The starting design is an antibody Fv that sits over a helix of the bacterial putative regulatory protein LFE_0963. Its heavy chain covers the helix and reaches the neighbouring strands, while its light chain meets the helix's flank and nearby loops.

Target: MSSRTQAFVNIGLGNVVAMGHIISIVGVNSAPVRRMREAAQEKNLLIDASEGRRTRSVIIMDSGHIILSALQPETLGNRMNGREEDSDAGDSE

Starting design: VH: QVQLVQSGAEVKKPGSSVKVSCKASGGSSNNYIISWVRQAPGQGLEYLGWIVLRYGFAKYNEKFKGRVTITADKSTSTAYMELSSLRSEDTAVYYCAREDPLVISADFSLAYWGQGTMVTVSS VL: DVVMTQSPLSLPVTLGQPASISCRSSQSLVDSDGDNSLYWFQQRPGQSPRRLIYKASNRDSGVPDRFSGSGSGTDFTLKISRVEAEDVGVYYCMQGLQTIATFGQGTKLEIK

Folding the sequences together gives this model.
Amino acid sequence: MSSRTQAFVNIGLGNVVAMGHIISIVGVNSAPVRRMREAAQEKNLLIDASEGRRTRSVIIMDSGHIILSALQPETLGNRMNGREEDSDAGDSE
Amino acid sequence: QVQLVQSGAEVKKPGSSVKVSCKASGGSSNNYIISWVRQAPGQGLEYLGWIVLRYGFAKYNEKFKGRVTITADKSTSTAYMELSSLRSEDTAVYYCAREDPLVISADFSLAYWGQGTMVTVSS
Amino acid sequence: DVVMTQSPLSLPVTLGQPASISCRSSQSLVDSDGDNSLYWFQQRPGQSPRRLIYKASNRDSGVPDRFSGSGSGTDFTLKISRVEAEDVGVYYCMQGLQTIATFGQGTKLEIK
Repeated sequence: MSSRTQAFVNIGLGNVVAMGHIISIVGVNSAPVRRMREAAQEKNLLIDASEGRRTRSVIIMDSGHIILSALQPETLGNRMNGREEDSDAGDSE
Repeated sequence: QVQLVQSGAEVKKPGSSVKVSCKASGGSSNNYIISWVRQAPGQGLEYLGWIVLRYGFAKYNEKFKGRVTITADKSTSTAYMELSSLRSEDTAVYYCAREDPLVISADFSLAYWGQGTMVTVSS
Repeated sequence: DVVMTQSPLSLPVTLGQPASISCRSSQSLVDSDGDNSLYWFQQRPGQSPRRLIYKASNRDSGVPDRFSGSGSGTDFTLKISRVEAEDVGVYYCMQGLQTIATFGQGTKLEIK
């Protein structure tokens, strides 16, 4: 029995996000993403989970929130796809 | 396929206002961004501002702040650009362009353009 | 504001010959990932602008490989290895580093 189904993904620094509500995870440096971040901040929908460290990912939520993470988009994608969870046999029951 | 269809040409008198629409179709959600760019006859491209449809938040080139208003209707996937206190120098083709931050495989800054809307300001 | 300066502003070229367009920015366009936020657009007569190159050197889908972009920091170049009749138009560079973009003046390419 696989225990790889999970409701949350760790986005770094002890923070977790509900996976079912993530629309997209993108890098930080395209102009469209910078415009989206500015708009979210002005609407009080920006959540900074990078905690002052260099932001590497922008997590776009179906609620309209934008969450900033210090983890790379690839790292977050691997966690969501269970590839790192497979190497962590500690969740097997 | 992403398509941007703009409203038709307009002839306006100095001092009046014009409102140009830009309807996006073939896209996914309301997370995309519409930018507005104009081009006076024989001149280059001039960036006016942008709006994030989902938030209804717009930002403007300082040159046009106070005269330009960009709004959106999420239910119809339509953005609007209104330019007030029109002068003859505002005669131009007005373009909308679309960006989609949800597409992670490529940079989509101004990748999709509408057909343009000619606005003529004459007495 | 980031000022974008193109040269030449007018570029008559013999069919089949190379063409080169320079774009200079008033400040570095390198972002925190090391990418250059510089874009090239083509506007054929009577048409809407069409993006050719994004992030200085990446061709958009459907853009012929005779178009290439290069450069970094403040100095950028668009090259056409062999100009064809369909390449007639005005070429613009644009900075995308700031959320309010700015364009160069444009370079009009003509067949002489």

Heavy CDR-H2 lies along the target helix from Arg35 to Lys43, heavy CDR-H3 covers target Pro32, and the light chain faces target Asn29, Arg34, Arg35 and Arg54. Antibody residues are labelled heavy or light and numbered sequentially along each chain; residues without a chain label belong to the target. The structures and effects on binding are a prediction model's presumably reasonable guesses, and none is a measurement.

## Design 1: heavy Ser109Ala

Heavy Ser109Ala removes a hydroxyl from a CDR-H3 residue that only grazes target Ala31, Pro32 and Arg35. Computed binding goes up, and the substitution is carried forward. The alanine settles against Pro32, and contacts appear elsewhere, including heavy Glu99 packing against Arg35. A small nonpolar group probably suits the proline ring better than a hydroxyl does.

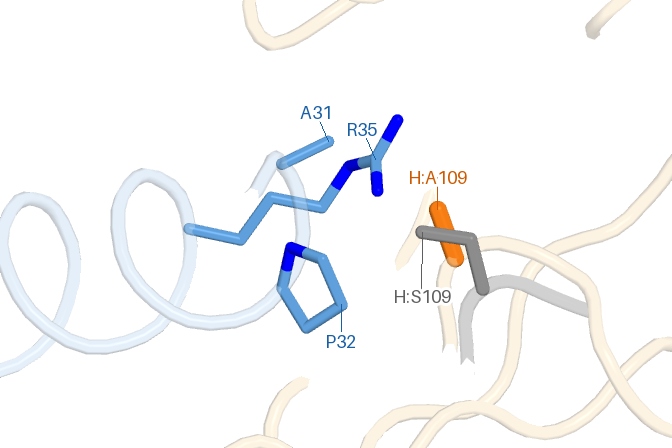
Heavy Ser109Ala, with the old side chain gray, the new one orange, and target Ala31, Pro32 and Arg35 blue. These views use one predicted model apiece and draw its polar contacts as dashes; the description keeps to bonds found in a majority of the models.

## Design 2: heavy Lys59Asn

In CDR-H2, heavy Lys59 lies against target Glu38 and forms a salt bridge with it. With heavy Lys59Asn, computed binding goes down sharply. The model cannot place this variant with confidence, so its contacts are unknown, but a shorter, neutral side chain could not keep that charge pair.

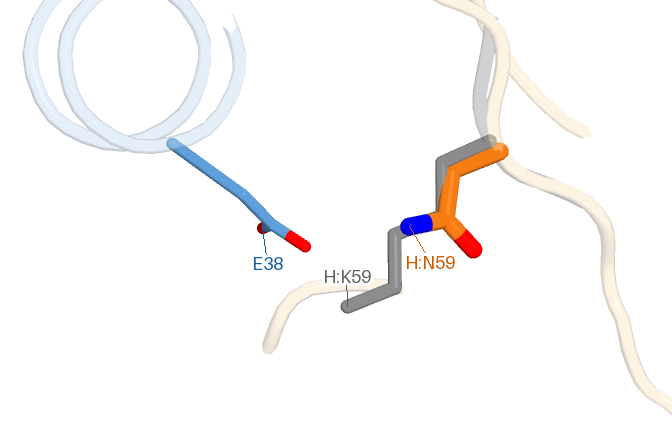
Heavy Lys59Asn near target Glu38, with the variant laid onto the earlier design's pose.

## Design 3: light Lys55Ser

Light Lys55Ser shortens a CDR-L2 residue that hydrogen bonds to the backbone of target Asn29. Computed binding is essentially unchanged, and the lysine stays. The serine finds no lasting contact, which suggests that the original bond contributes little.

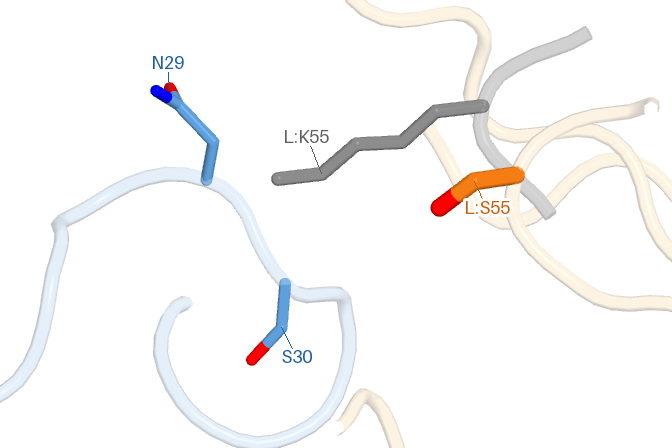
Light Lys55Ser beside target Asn29 and Ser30.

## Design 4: heavy Ala109Trp

Heavy Ala109Trp puts a large ring where the alanine meets target Pro32. Against the best design so far, computed binding goes down. The tryptophan reaches Ala31, Pro32 and Arg35, but heavy Trp50 loses its packing against Glu38, as does heavy Glu99 against Arg35. The extra bulk seems to come at its neighbours' expense.

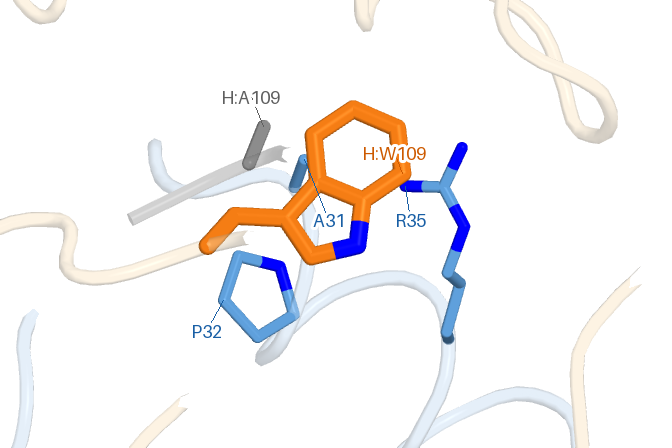
Heavy Ala109Trp with target Ala31, Pro32 and Arg35.

## Design 5: light Asp35Gly and Ser37Asp

Light Asp35Gly changes a CDR-L1 residue with no stable target contact, and light Ser37Asp one that brushes target Arg34. Computed binding holds about level, so neither is kept. The new aspartate forms a salt bridge with Arg34, while heavy Ile104 loses its packing against Val26. Gains and losses may cancel, or the bridge may barely repay the cost of shedding water.

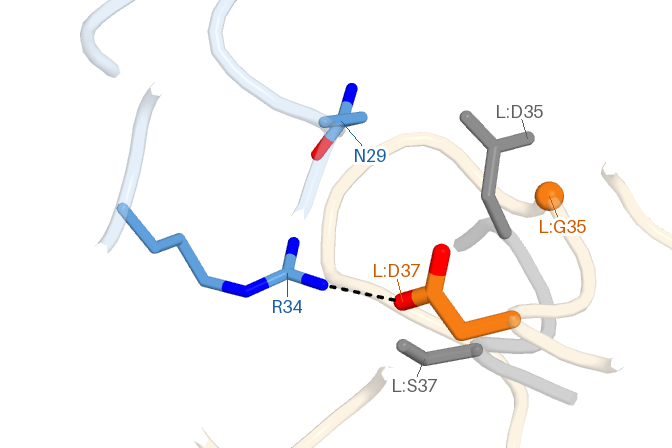
Light Ser37Asp and Asp35Gly with target Asn29 and Arg34.

## Design 6: heavy Phe57Tyr

Heavy Phe57Tyr adds a hydroxyl to the CDR-H2 ring resting on target Ala39, Glu42 and Lys43. There is little change in computed binding, and the phenylalanine remains. Tyrosine covers the same residues, although heavy Arg54 loses a hydrogen bond to the Asp62 backbone. Either ring appears to serve.

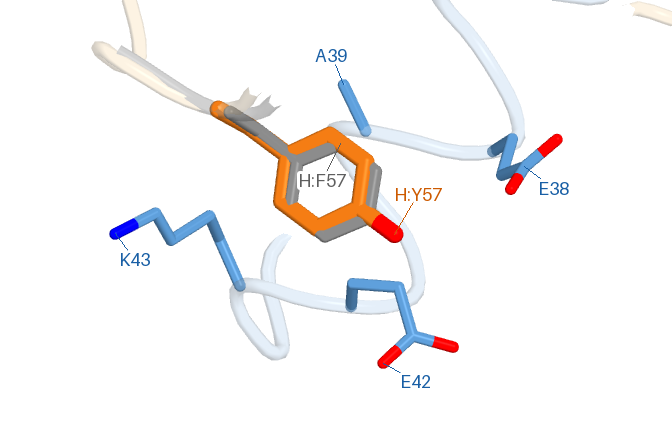
Heavy Phe57Tyr alongside target Glu38, Ala39, Glu42 and Lys43.

## Design 7: light Thr99Tyr

Light Thr99, in CDR-L3, nestles against target Arg34 and Arg35, hydrogen bonding to Glu38 and, through its backbone, to Arg35. On making light Thr99Tyr, computed binding goes down a long way. The tyrosine touches the same residues but lacks the bond to Glu38, and heavy Trp50 and heavy Lys59 stop packing against that glutamate. The ring probably crowds a closely fitted junction between the chains.

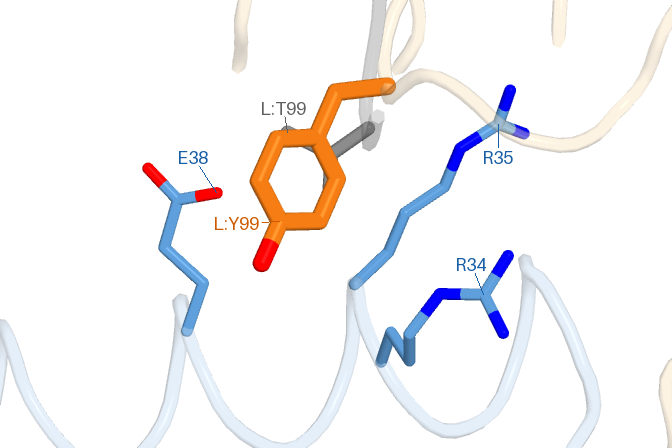
Light Thr99Tyr with target Arg34, Arg35 and Glu38.

## Design 8: light Asp33Arg

Light Asp33Arg reverses the charge of a CDR-L1 residue that touches target Asn29 and forms a salt bridge with target Arg54. Computed binding goes down. The Asn29 contact survives but the bridge does not, and placing one arginine near another likely adds repulsion.

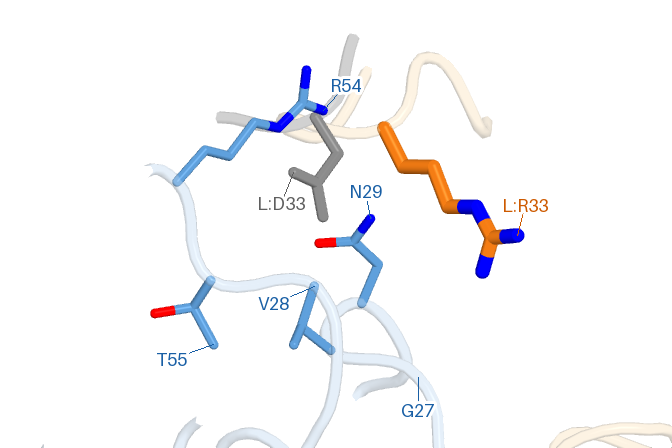
Light Asp33Arg among target residues including Asn29 and Arg54.

## Design 9: heavy Ile33Leu

Heavy Ile33Leu moves the branch point of a CDR-H1 side chain lying against target Pro32 and Arg35. In this design computed binding goes down. Leucine keeps those contacts and adds Met36, but heavy Glu99 loses its packing against Arg35. Isoleucine's shape may fit better around that arginine.

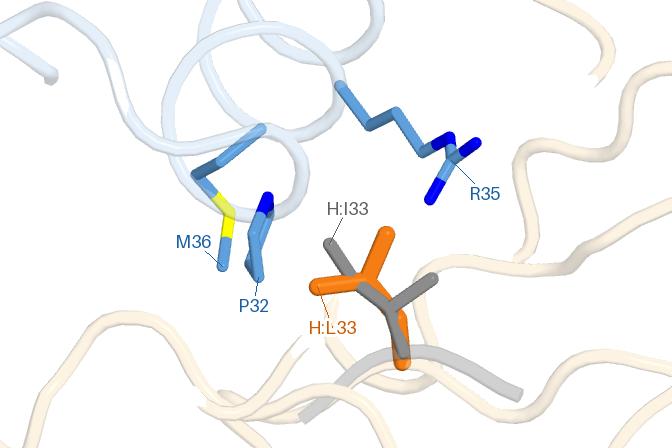
Heavy Ile33Leu next to target Pro32, Arg35 and Met36.

## Design 10: heavy Phe108Asn

Heavy Phe108Asn replaces a CDR-H3 ring that only skims target Pro32. Computed binding goes up, making this the best design so far. The asparagine is just as peripheral, so the contacts do not explain the gain. A polar residue may simply suit the loop better.

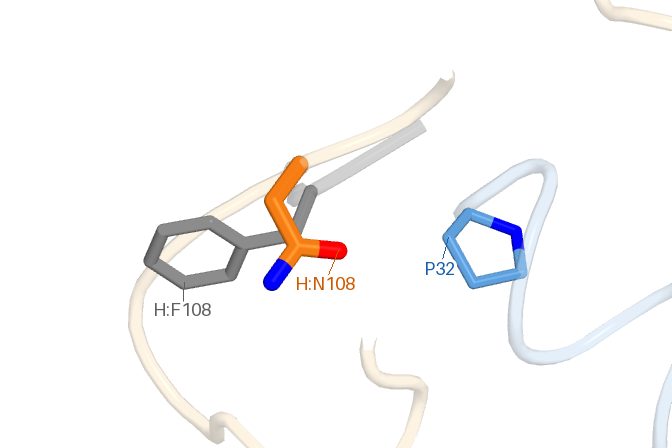
Heavy Phe108Asn near target Pro32.

## Design 11: light Thr99Arg

Light Thr99Arg brings a long, positive side chain to the position where threonine meets target Arg34, Arg35 and Glu38. Computed binding goes down steeply. The arginine forms a salt bridge with Glu38 but gives up the threonine's other contacts, and heavy Trp50 and heavy Lys59 again lose their packing against Glu38. As with tyrosine, size is the likely problem.

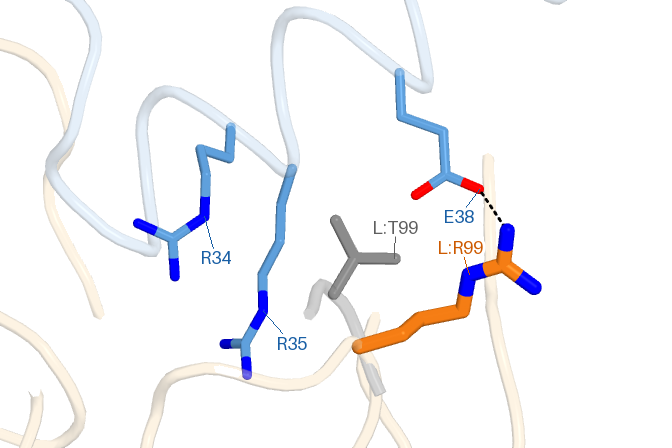
Light Thr99Arg with target Arg34, Arg35 and Glu38.

## Design 12: heavy Asp107Leu

Heavy Asp107 rests against target Ser30 from CDR-H3, and heavy Asp107Leu makes it nonpolar. Computed binding goes down by a wide margin. Leucine has no settled target contact, and hydrogen bonds disappear between heavy Arg54 and the Met61 backbone and between light Ser37 and Arg34. Such scattered losses suggest that the aspartate helps set the loop's shape and the antibody's seating.

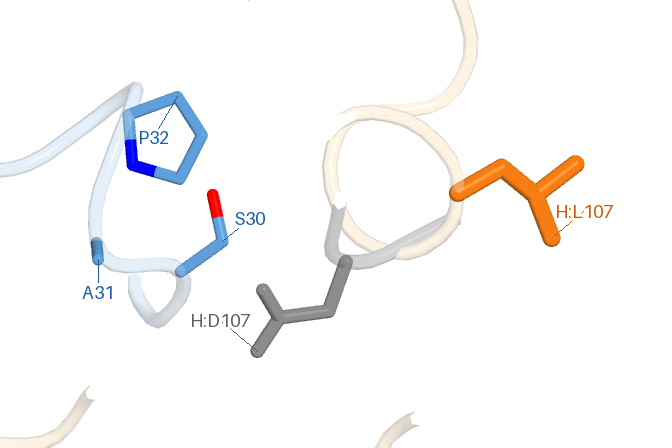
Heavy Asp107Leu beside target Ser30, Ala31 and Pro32.

## Design 13: heavy Tyr55Leu

Heavy Tyr55Leu replaces a CDR-H2 ring that touches target Met36, Ala39, Ala40, Lys43, Leu45 and Gly64 and hydrogen bonds to the Gly64 backbone. Computed binding scarcely moves, and the tyrosine is retained. Leucine keeps only the Ala39 packing and bonds to Lys43 through its own backbone. The contacts do not explain why so much can be shed at so little cost.

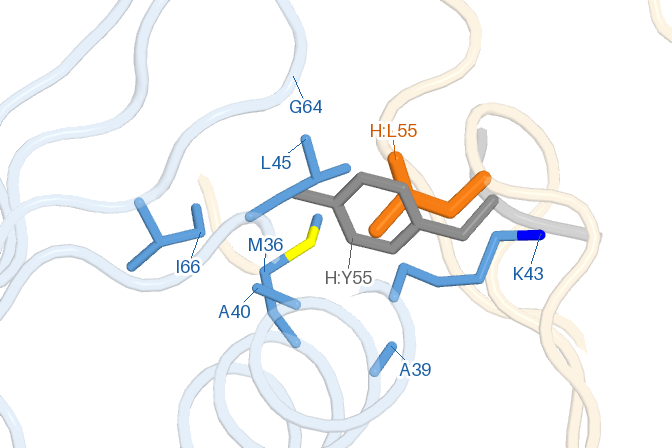
Heavy Tyr55Leu amid target residues including Met36, Ala39, Lys43 and Gly64.

## Design 14: heavy Val52Ala and light Leu97Met

Heavy Val52Ala trims a CDR-H2 side chain touching target Ala39, while light Leu97Met alters a CDR-L3 residue whose backbone bonds to target Arg34. Together they make computed binding go up, and both are carried forward. Each new residue only grazes its partner; heavy Ile33 gains contact with Met36, and light Ser37 loses its bond to Arg34. The smaller alanine might let the helix settle differently, but neither substitution can be credited alone.

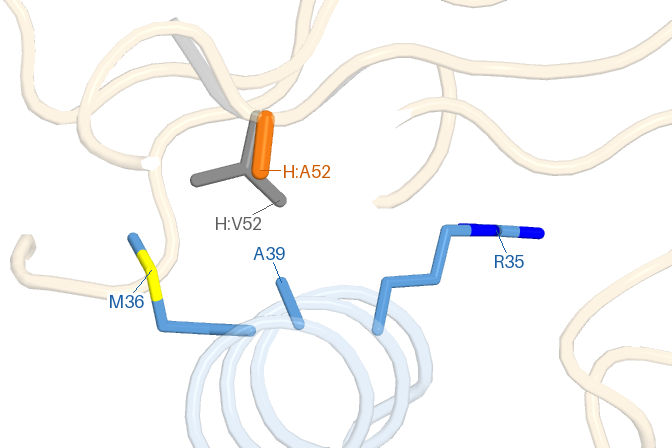
Heavy Val52Ala with target Arg35, Met36 and Ala39.

## Design 15: heavy Phe57Lys and Glu99Asp

Heavy Phe57Lys replaces the ring on target Ala39 and Glu42, and heavy Glu99Asp shortens the CDR-H3 acid that touches Pro32 and pairs with Arg35. Computed binding goes down for the pair. Both the new lysine and heavy Lys59 form salt bridges with Glu42, while the aspartate keeps the Arg35 bridge without packing against it. Added charge pairs apparently fail to make up for a poorer fit, though either substitution could be responsible.

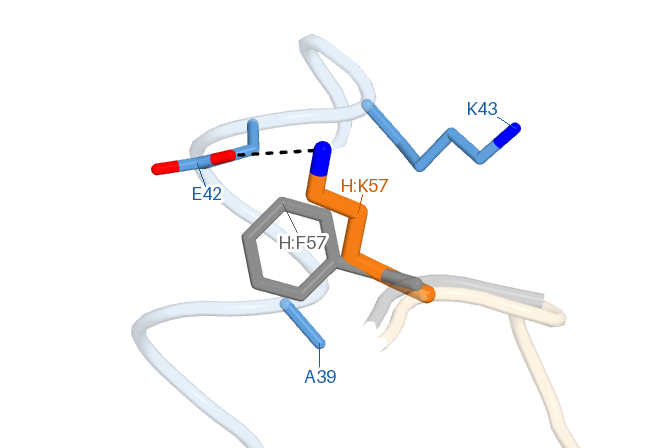
Heavy Phe57Lys facing target Ala39, Glu42 and Lys43.

## Design 16: heavy Ile104Pro and light Met97Leu

Heavy Ile104Pro changes a CDR-H3 residue at the fringe of target Ser24 and Val26, and light Met97Leu restores leucine where methionine brushes Arg34. Computed binding stays about the same, and neither is adopted. The proline remains marginal, near Ile25 and Val26, while the light Leu97 backbone and light Ser37 regain their bonds to Arg34. This hints that the methionine is dispensable, unless the two effects cancel.

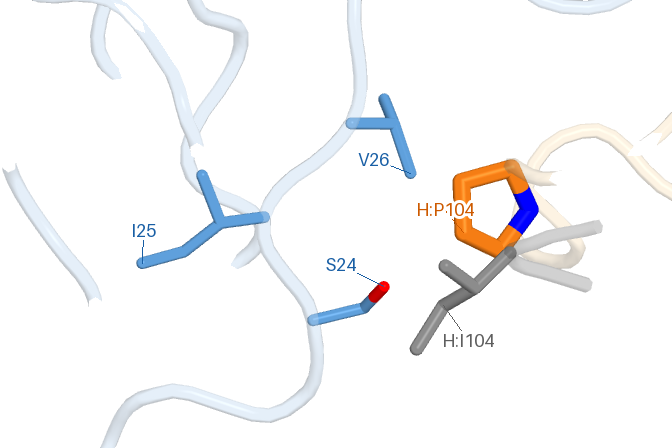
Heavy Ile104Pro by target Ser24, Ile25 and Val26.

## Design 17: heavy Tyr55Phe and Glu99Gln

Heavy Tyr55Phe takes the hydroxyl off the residue bonded to the target Gly64 backbone, and heavy Glu99Gln neutralizes the partner of Arg35. Here computed binding goes down greatly. Phenylalanine keeps the helix contacts but loses Gly64, and glutamine offers Arg35 a hydrogen bond in place of a salt bridge. Since leucine is tolerated at heavy position 55, the lost charge is the likelier cause, although it is not tested alone.

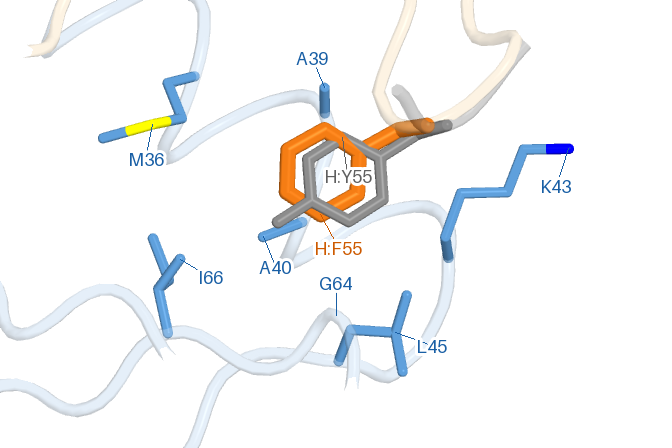
Heavy Tyr55Phe amid target residues including Met36, Ala39, Leu45 and Gly64.

## Design 18: heavy Trp50Asp and Gly56Gln

In CDR-H2, heavy Trp50Asp replaces a ring spanning target Arg35, Glu38 and Ala39, and heavy Gly56Gln adds a side chain where glycine just reaches Lys43. Computed binding goes down heavily, and no reliable pose emerges. Swapping a broad ring for an acid near Glu38 is plausibly costly, but losing the glycine could also strain the loop.

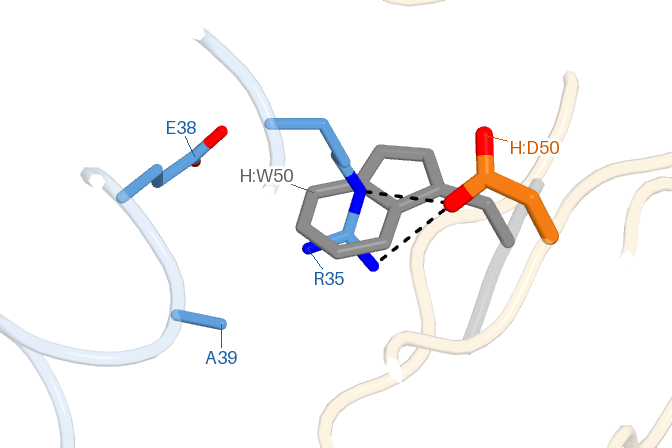
Heavy Trp50Asp with target Arg35, Glu38 and Ala39.

## The resulting design

The best overall is design 14, which carries heavy Val52Ala, heavy Phe108Asn, heavy Ser109Ala and light Leu97Met. Its computed binding is far above that of the start, and its interface is predicted with confidence.

Final design: VH: QVQLVQSGAEVKKPGSSVKVSCKASGGSSNNYIISWVRQAPGQGLEYLGWIALRYGFAKYNEKFKGRVTITADKSTSTAYMELSSLRSEDTAVYYCAREDPLVISADNALAYWGQGTMVTVSS VL: DVVMTQSPLSLPVTLGQPASISCRSSQSLVDSDGDNSLYWFQQRPGQSPRRLIYKASNRDSGVPDRFSGSGSGTDFTLKISRVEAEDVGVYYCMQGMQTIATFGQGTKLEIK

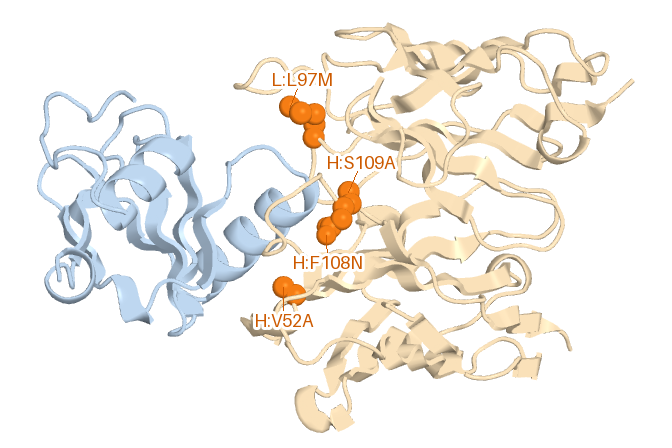
The whole final complex, with the target pale blue, the antibody pale orange and side chains that differ from the start as orange spheres.

## What this target wants

The predictions favor a close fit around target Pro32, Arg35 and Glu38. Glu38 is best served by lysine at heavy 59 and a small hydrogen-bonding threonine at light 99. Glutamate at heavy 99 opposite Arg35 and tryptophan at heavy 50 across the helix also look important, though that evidence comes from paired substitutions. Around Pro32, the preference is for isoleucine at heavy 33, alanine at heavy 109 and asparagine over phenylalanine at heavy 108. Aspartates are favored at heavy 107, beside Ser30, and at light 33, opposite target Arg54.

Heavy 55 accepts leucine, heavy 57 tyrosine and light 55 serine with little predicted change. The things to avoid are bulk at light 99 or heavy 109 and the removal or reversal of established charge pairs. In these models, a new contact or salt bridge is a poor trade when it disturbs the packing around Arg35 and Glu38.